# Substitutions in a minibinder against archaeal ScpB

## The target and its site

The target is an archaeal ScpB, a subunit of the SMC-Scp complex that helps organize chromosomes. Its site combines a partly hydrophobic helical surface with neighboring loops that carry polar and charged residues. The binder is a 70-residue miniprotein that faces this site with two helices.

Target sequence: MGEDVRHEGVIKDVFEKKKEPESKIITSSTAGEIENEFETNETESMEKVEASLFVAGRFLNMQELVMLTDLNPIMIKEILNKLEKKYKGRIINIVSRNNAYKMDVAPKYHYLINKLATGNVEFTKAEQETLAVIAYKQPIKQSVVIKIRGNKSYDHVRKFRDLGLVIAKPVGHTLELSLSEEFYEYFNVEKGSGKVVGNDEQVEE

Starting binder: QRRRSSDEEELEEKFYKYMNKLSKLHKKQEENEEEGGSEEEEEELQEEINDVFKKALKTAAKLPRERRRR

Predicted structure:
């Protein structure tokens, strides 16, 4: 009447053994793998912050960066310092303002943003008429533009200034409007001398 | 008041021709919206409006600026 009394201990050992082998075989490593995982995690953290700034295209504060990356604020601050150094002096850089950070282009290329925006923006009939008045009569006071186009042209002028097509200069109690240098670059037009140099495109019915 | 050259008068005349064409195209666009023109016809009309508008702006930009020549 010999009953096998010891079975549970063997099963427990087998389960514990099998639970670990695949993980250790795949990740079983020396100090080199631990150091590689640490460097990979630091690199991934830096990549998350960098990608967050690129995708956002606007200022992100610390709370937003924590939410996007799941990193603590001290780590994010260290990463931002590294990123600022990485991008220093480049045409793509990191700018900071009021404890917020943005990946932006150097100021001399900000006109590209406006060029893309105007290439995709359709102007309404009313907006086209207002811009044509400014282009034809520049330099022109905004008060005169309003006289010609009506009060709605105030919003048109604001749009043109936001797009970088029109610049405004204070003159007395009003603004003097003219086309920006970015306008001439965007439309590929040289500033006028008043000379017709051969064949302008024909107007067709 | 500034004296205008014959070249400047030609630019102004061309500008007004483009603006007149633009006005006609806008009127056609309004008529198509009421009648419900095809999507392809509306796209072609919008492209023509944009093209004529650019030409009007280019013509106006060639005119001399009395205060801001630099």
């Amino acid at each position: 009447m010999g009953e096998d009394v010891r079975h549970e201990g063997v099963i427990k050992d087998v389960f514990e053994k099998k639970k670990e082998p695949e993980s250790k075989i795949i990740t079983s490593s020396t100090a080199g793998e631990i150091e590689n995982e640490f460097e990979t995690n630091e690199t991934e953290s830096m990549e998350k912050v960098e990608a967050s700034l690129f995708v956002a295209g606007r200022f992100l504060n610390m709370q937003e960066l924590v939410m996007l990356t799941d990193l603590n604020p001290i780590m994010i601050k260290e990463i931002l310092n590294k990123l600022e150094k990485k991008y220093k002096g480049r045409i793509i850089n990191i700018v900071s303002r009021n404890n917020a950070y943005k990946m932006d282009v150097a100021p001399k290329y900000h006109y590209l943003i406006n060029k893309l925006a105007t290439g995709n923006v359709e102007f309404t009939k009313a907006e086209q008429e207002t811009l044509a008045v400014i282009a034809y009569k520049q330099p022109i006071k905004q008060s005169v533009v309003i006289k010609i186009r009506g009060n709605k042209s105030y919003d048109h002028v604001r749009k043109f200034r936001d797009l970088g097509l029109v610049i405004a200069k204070p003159v007395g109690h009003t603004l003097e409007l003219s086309l920006s240098e970015e306008f001439y670059e965007y439309f590929n037009v040289e500033k006028g001398s008043g000379k017709v140099v051969g064949n302008d495109e024909q107007v067709e019915e | 008041q500034r004296r205008r050259s014959s070249d400047e008068e030609e630019l102004e005349e061309k500008f007004y021709k483009y603006m007149n064409k633009l006005s006609k195209l806008h009127k056609k666009q309004e008529e198509n919206e009421e009648e419900g023109g095809s999507e392809e016809e509306e796209e072609e009309l919008q492209e023509e409006i944009n093209d004529v508008f650019k030409k009007a702006l280019k013509t106006a930009a060639k005119l001399p600026r009395e205060r801001r020549r630099r």

All structures are computed, and each effect on binding is a judgment drawn from a structure prediction model's assessment of the interface, not a measurement. Each variant is built on and compared with the reference, the best design up to that point. Substitutions always refer to the binder.

## Contacts along both helices

The modeled complex suggests that K54R with R67Y leaves binding essentially unchanged. Arginine at position 54 of the second helix lies against target Phe187 as lysine does, and neither residue at position 67 holds a steady contact. The starting design remains the reference.

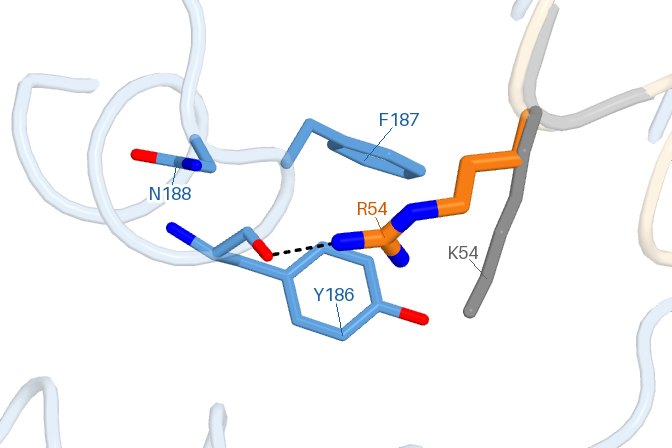
Close-up of K54R near target Tyr186, Phe187 and Asn188, with the old side chain in gray, the new one in orange and target residues in blue. The close-ups each come from a single predicted structure, whose polar contacts are dashed; some don't hold up in repeat predictions, and the text doesn't count them.

For L11A with R67Y, the computed outcome is negative for binding. Leu11, in the first helix, rests on target Gly194 and Val196, contacts that the shorter alanine loses. The pose shifts, Tyr67 only grazes target Tyr136, and binder Tyr16 loses its hydrogen bond to that residue. Since R67Y was tolerated alongside K54R, L11A is the likelier cause.

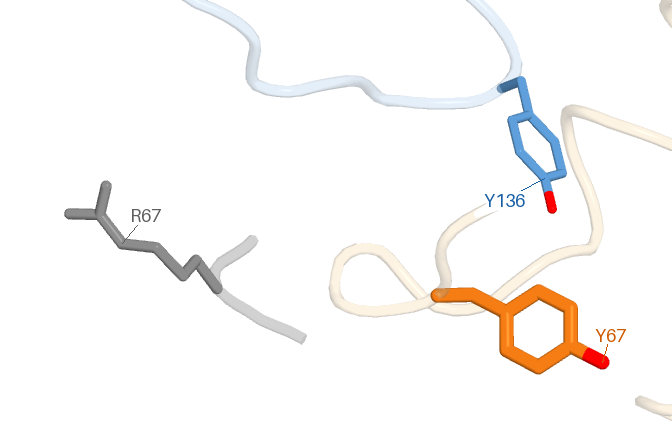
Close-up of R67Y near target Tyr136.

One would expect the K14Q and F53E variant to bind far more weakly than the reference. The model cannot place it reliably. In the reference, binder Lys14 forms a salt bridge with target Asp200, and binder Phe53 lies against target Phe123, Gln128 and Leu131. Removing that ion pair and putting a charge on a largely nonpolar surface could both contribute.

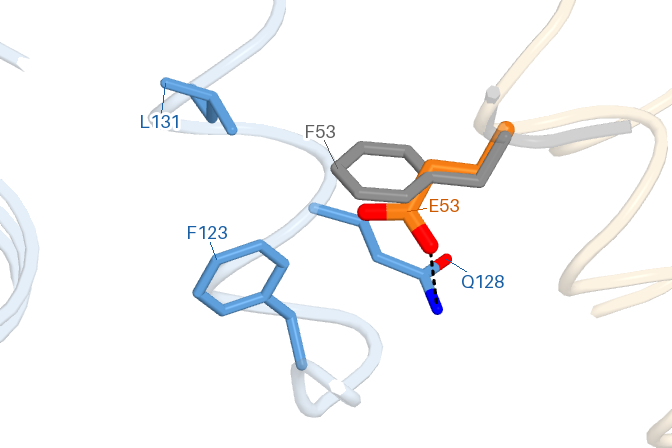
Close-up of F53E with target Phe123, Gln128 and Leu131.

Were the binder to take on L57A and K62R, the predicted result would be a large loss of binding. No dependable pose emerges. Leu57 sits among target Leu131, Phe183 and Phe187, while Lys62 pairs with target Asp200 and bonds through its backbone to Gly194. Arginine keeps the charge, so hydrophobic space left empty by alanine is the more plausible explanation.

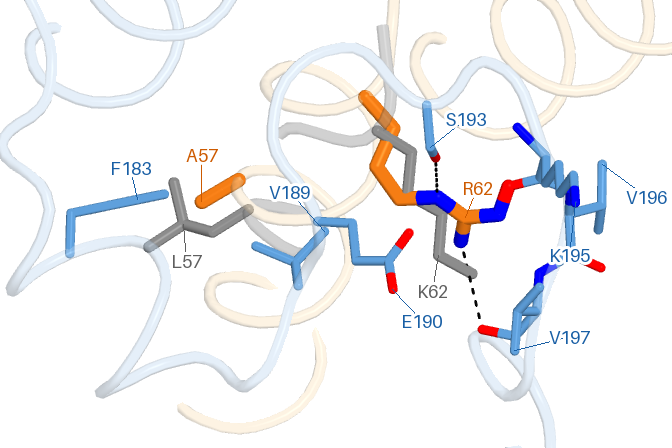
Close-up of L57A and K62R with target residues including Phe183, Val189 and Glu190.

## The second helix and the target loops

With K58R in place, the target is predicted to be engaged better than by the reference. Lys58 lies against target Phe187 and Val189, whereas arginine hydrogen-bonds to the Phe187 backbone, and binder Leu57 gains contact with target Ala132. The guanidinium group, longer in reach and richer in hydrogen-bond donors, probably anchors this edge. K58R is carried forward.

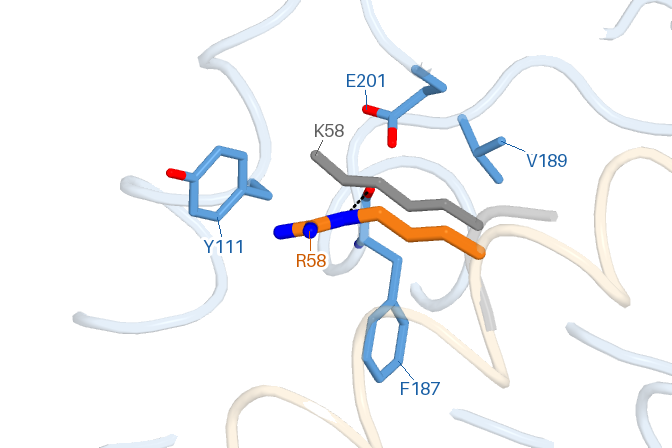
Close-up of K58R with target Phe187 and Val189.

The modeled complex suggests that L22F, F53Y and P64M together loosen binding greatly. Phe22 meets target Gln128 more fully than leucine does. Tyr53 bonds to the Gln128 backbone but gives up target Phe123 and Leu131, and Met64 contacts target Gln138 and Tyr184 in place of Gly194. The pose shifts, and binder Glu10 and Leu11 lose their contacts. The new interactions apparently do not offset those lost.

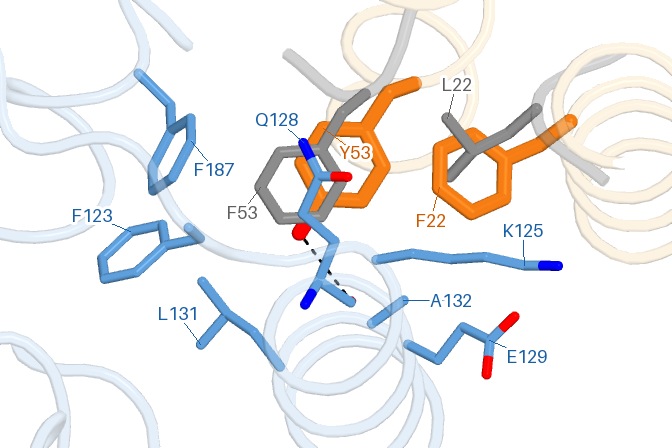
Close-up of F53Y and L22F with target Phe123, Gln128 and Leu131.

The computed effect of L63T is unfavorable for binding. Leu63, late in the second helix, lies against target Tyr136, but the smaller, more polar threonine makes no steady contact. The binder moves, and its Glu10 and Leu11 again come away from the target. In this setting, threonine seems unable to replace leucine against the ring.

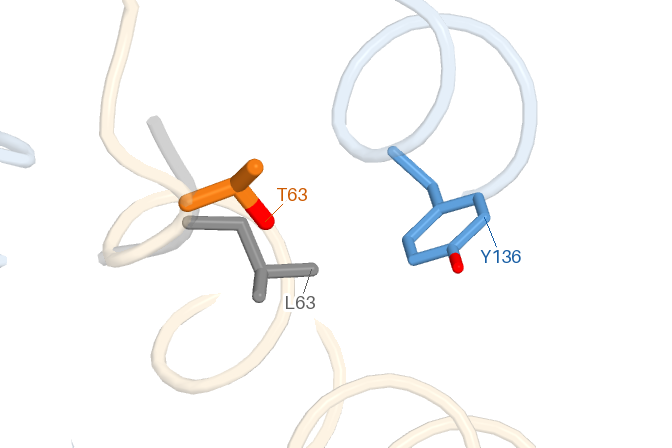
Close-up of L63T beside target Tyr136.

One would expect the N50R and R65Q variant to bind more tightly. Asn50 only brushes target Glu122 and Gln128, while Arg50 forms a salt bridge with Glu122. Arg65 contacts target Gln138 but lies near the like charge of Lys191. Neutral Gln65 rests against both and hydrogen-bonds to Gln138 and Tyr184. Either improved charge match may be responsible, and both substitutions enter the reference.

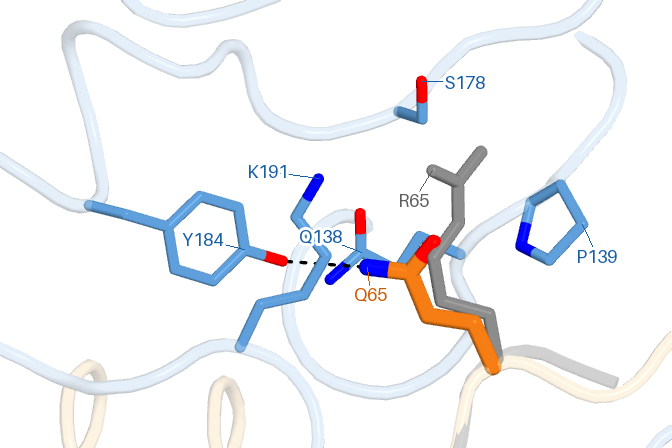
Close-up of R65Q with target Gln138, Tyr184 and Lys191.

Introducing K14L is predicted to cause a large loss of binding. The model finds no reliable arrangement for the complex. Lys14 has no steady target contact in the current reference, so the contacts do not explain this result. The reference is retained.

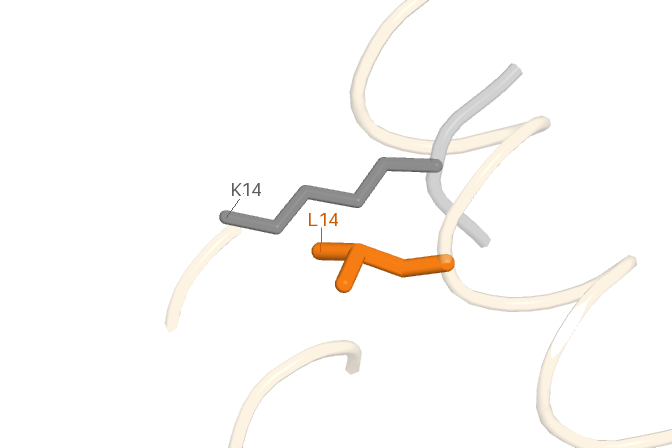
Close-up of K14L, with no target residue near enough to be drawn.

With R50K, K54R and R58K in place, the modeled target is engaged less well. Every positive charge is conserved, yet the pose shifts. Lys50 does not keep the salt bridge to target Glu122, and Lys58 only skims target Phe187, Asn188 and Val189, without the backbone hydrogen bond. Position 54 stays on Phe187. Side-chain geometry thus appears to matter beyond charge.

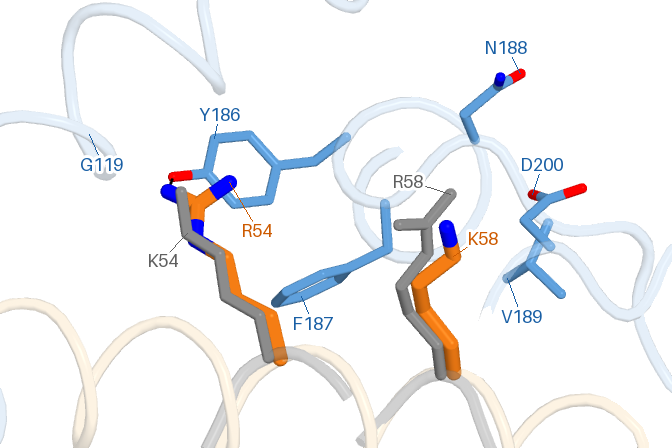
Close-up of R58K and K54R with target Phe187, Asn188 and Val189.

## The binder's C-terminal end

The modeled complex suggests that A60G, L63T and P64S together tighten binding. Gly60 retains little of alanine's contact with target Ala135 and Tyr136, while Thr63 stays against Tyr136. Pro64 only grazes target Gly192, but Ser64 rests on Tyr136 and hydrogen-bonds to Gln138 and the Ala135 backbone. In the shifted pose, binder Arg68 reaches target Pro139, while binder Ala61 leaves Tyr184 and Gly192, and Gln65 leaves Gln138.

L63T was unfavorable alone, so its neighbors appear to change what suits that position, perhaps by letting the helix settle differently once alanine and the rigid proline are gone. All three substitutions are carried forward.

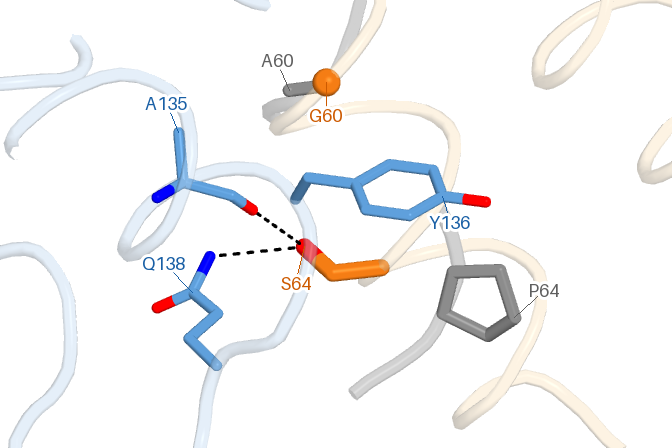
Close-up of P64S and A60G with target Ala135, Tyr136 and Gln138.

For L22A, Q65L and R67I, the computed outcome is strongly negative for binding. Ala22 loses a marginal contact with target Gln128, and Leu65 keeps target Lys191 while adding Tyr184. Arg67 now hydrogen-bonds to both the side chain and backbone of target Tyr136, bonds that isoleucine does not replace. Binder Phe53 also leaves target Phe123. These losses may outweigh a hydrogen bond gained between binder Glu12 and Tyr136.

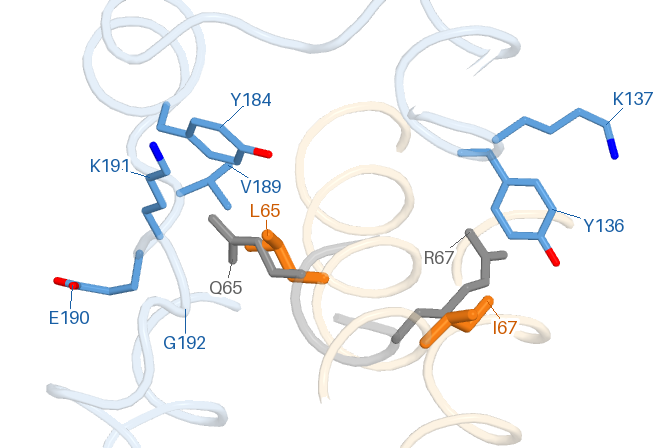
Close-up of Q65L and R67I with target Tyr136, Tyr184 and Lys191.

One would expect the R68Q variant to bind about as tightly as the reference. Glutamine keeps arginine's contact with target Pro139 and adds a hydrogen bond to the Gln138 backbone. The charge seems dispensable here, and the extra bond brings no evident benefit. The reference keeps Arg68.

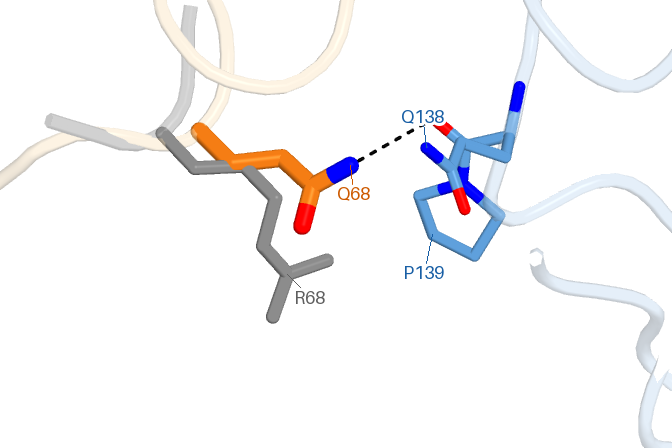
Close-up of R68Q with target Gln138 and Pro139.

## The central face and its flanks

Were the binder to take on Q46E, K54H and R68Q, no appreciable change in binding would be predicted. Glu46 gives up glutamine's faint contact with target Glu122, His54 lies on target Phe187 as lysine does, and Gln68 repeats its contacts with target Gln138 and Pro139. These positions appear tolerant, and the reference stands.

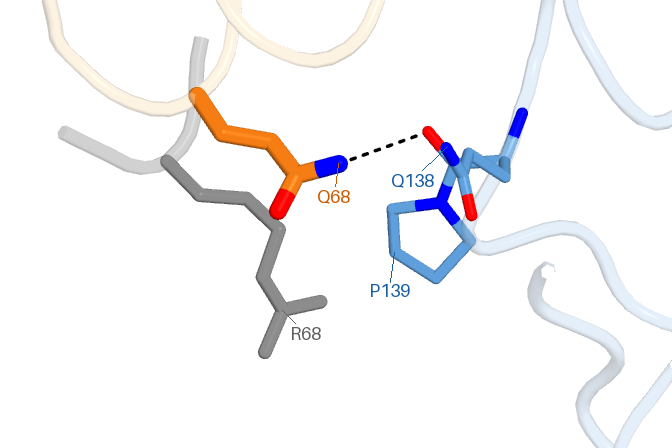
Close-up of R68Q, in the variant that also carries Q46E and K54H, with target Gln138 and Pro139.

With Q46K and R50N in place, the target is predicted to be engaged about as well as before. Asn50 loses the salt bridge to target Glu122 and only brushes Gln128, but Lys46, one helical turn away, takes over the pairing. Binder Lys62 also gains a salt bridge with target Glu190. Glu122 can apparently be served from either position. Neither substitution is kept.

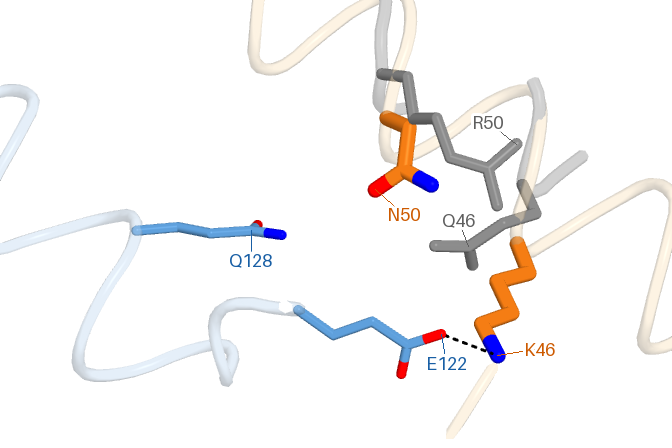
Close-up of R50N and Q46K with target Glu122 and Gln128.

The modeled complex suggests that F53Y, R58L and Q65G loosen binding greatly. Tyr53 preserves contact with target Phe123 and Gln128, although the pose shifts. Leu58 lies on target Phe187 but cannot donate arginine's hydrogen bond, and Gly65 loses contact with target Lys191. The missing bond fits the other results at position 58, but the three effects cannot be separated.

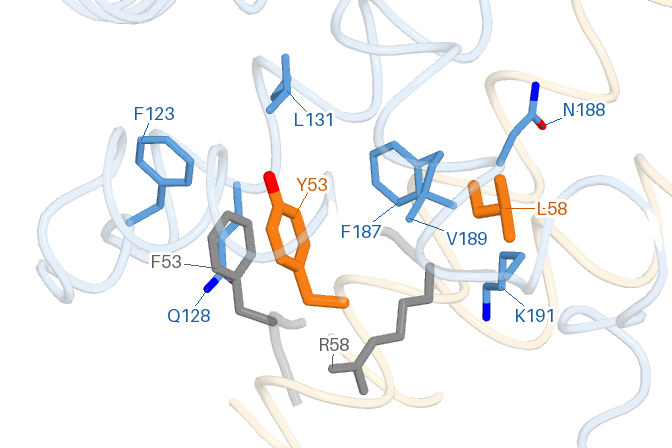
Close-up of F53Y and R58L with target Phe123, Gln128 and Phe187.

The computed effect of D7I, L57V and S64Q is unfavorable for binding. Position 7 has no steady contact before or after. Val57 touches the same target residues as leucine (Leu131, Ala132, Phe183 and Phe187), though it may fill the space less well. Gln64 bonds to the target Gln138 backbone but loses serine's contacts with Ala135 and Tyr136, and the pose shifts. The changes at 57 and 64 are both plausible causes.

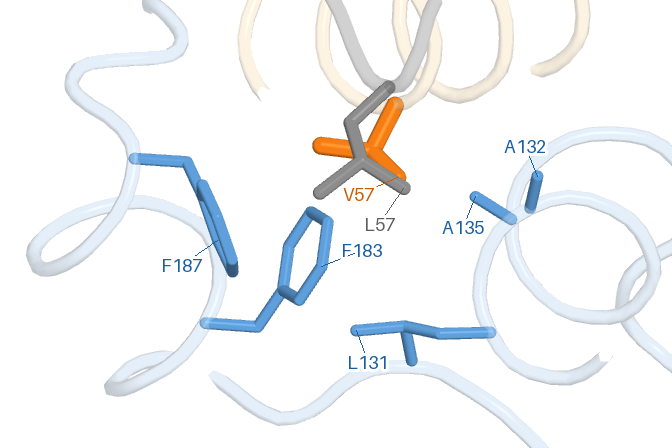
Close-up of L57V among target Leu131, Ala132, Phe183 and Phe187.

One would expect the D7R variant to bind about as tightly as the reference. Asp7, early in the first helix, has no steady partner, and arginine only grazes target Glu201. Binder Glu12 gains a hydrogen bond to target Tyr136. Position 7 seems too peripheral for the charge reversal to matter, and it is not adopted.

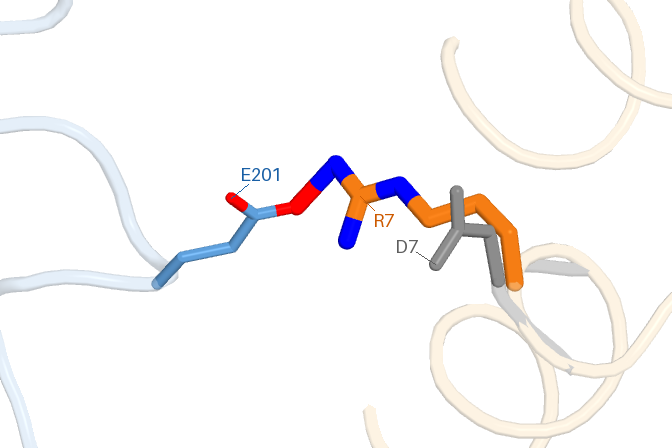
Close-up of D7R near target Glu201.

## The complete interface

The best design carries N50R, K58R, A60G, L63T, P64S and R65Q. It is predicted to bind far better than the starting design, and its interface is modeled with confidence.

Final binder: QRRRSSDEEELEEKFYKYMNKLSKLHKKQEENEEEGGSEEEEEELQEEIRDVFKKALRTGAKTSQERRRR

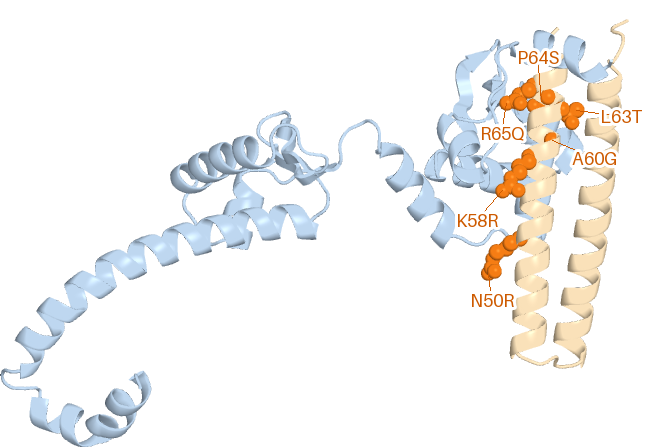
The final complex, with the target in pale blue, the binder in pale orange and side chains that differ from the start as orange spheres.

The predictions favor a hydrophobic center, with binder Leu57 among target Leu131, Ala132, Phe183 and Phe187, and binder Phe53 against target Phe123 and Gln128. From the first helix, Phe15, Tyr16 and Met19 cover target Ala132 and Tyr136, although none was varied.

Around this center, they favor well-placed polar groups: Arg58 bonding to the target Phe187 backbone, Arg50 or Lys46 pairing with target Glu122, and a neutral glutamine at 65 beside target Lys191. Ser64, introduced with Gly60 and Thr63, bonds to target Ala135 and Gln138, and in that pose binder Arg67 bonds to target Tyr136. Positions 7, 46, 54 and 68 allow some variation.

The predictions argue against lysine or leucine at 58, threonine at 63 without its accompanying changes, and replacing Lys14, although the reason for the last is unclear. They also disfavor variants that shrink Leu57 or give position 53 a charge or hydroxyl, with the caution that those substitutions were only tested in combination with others.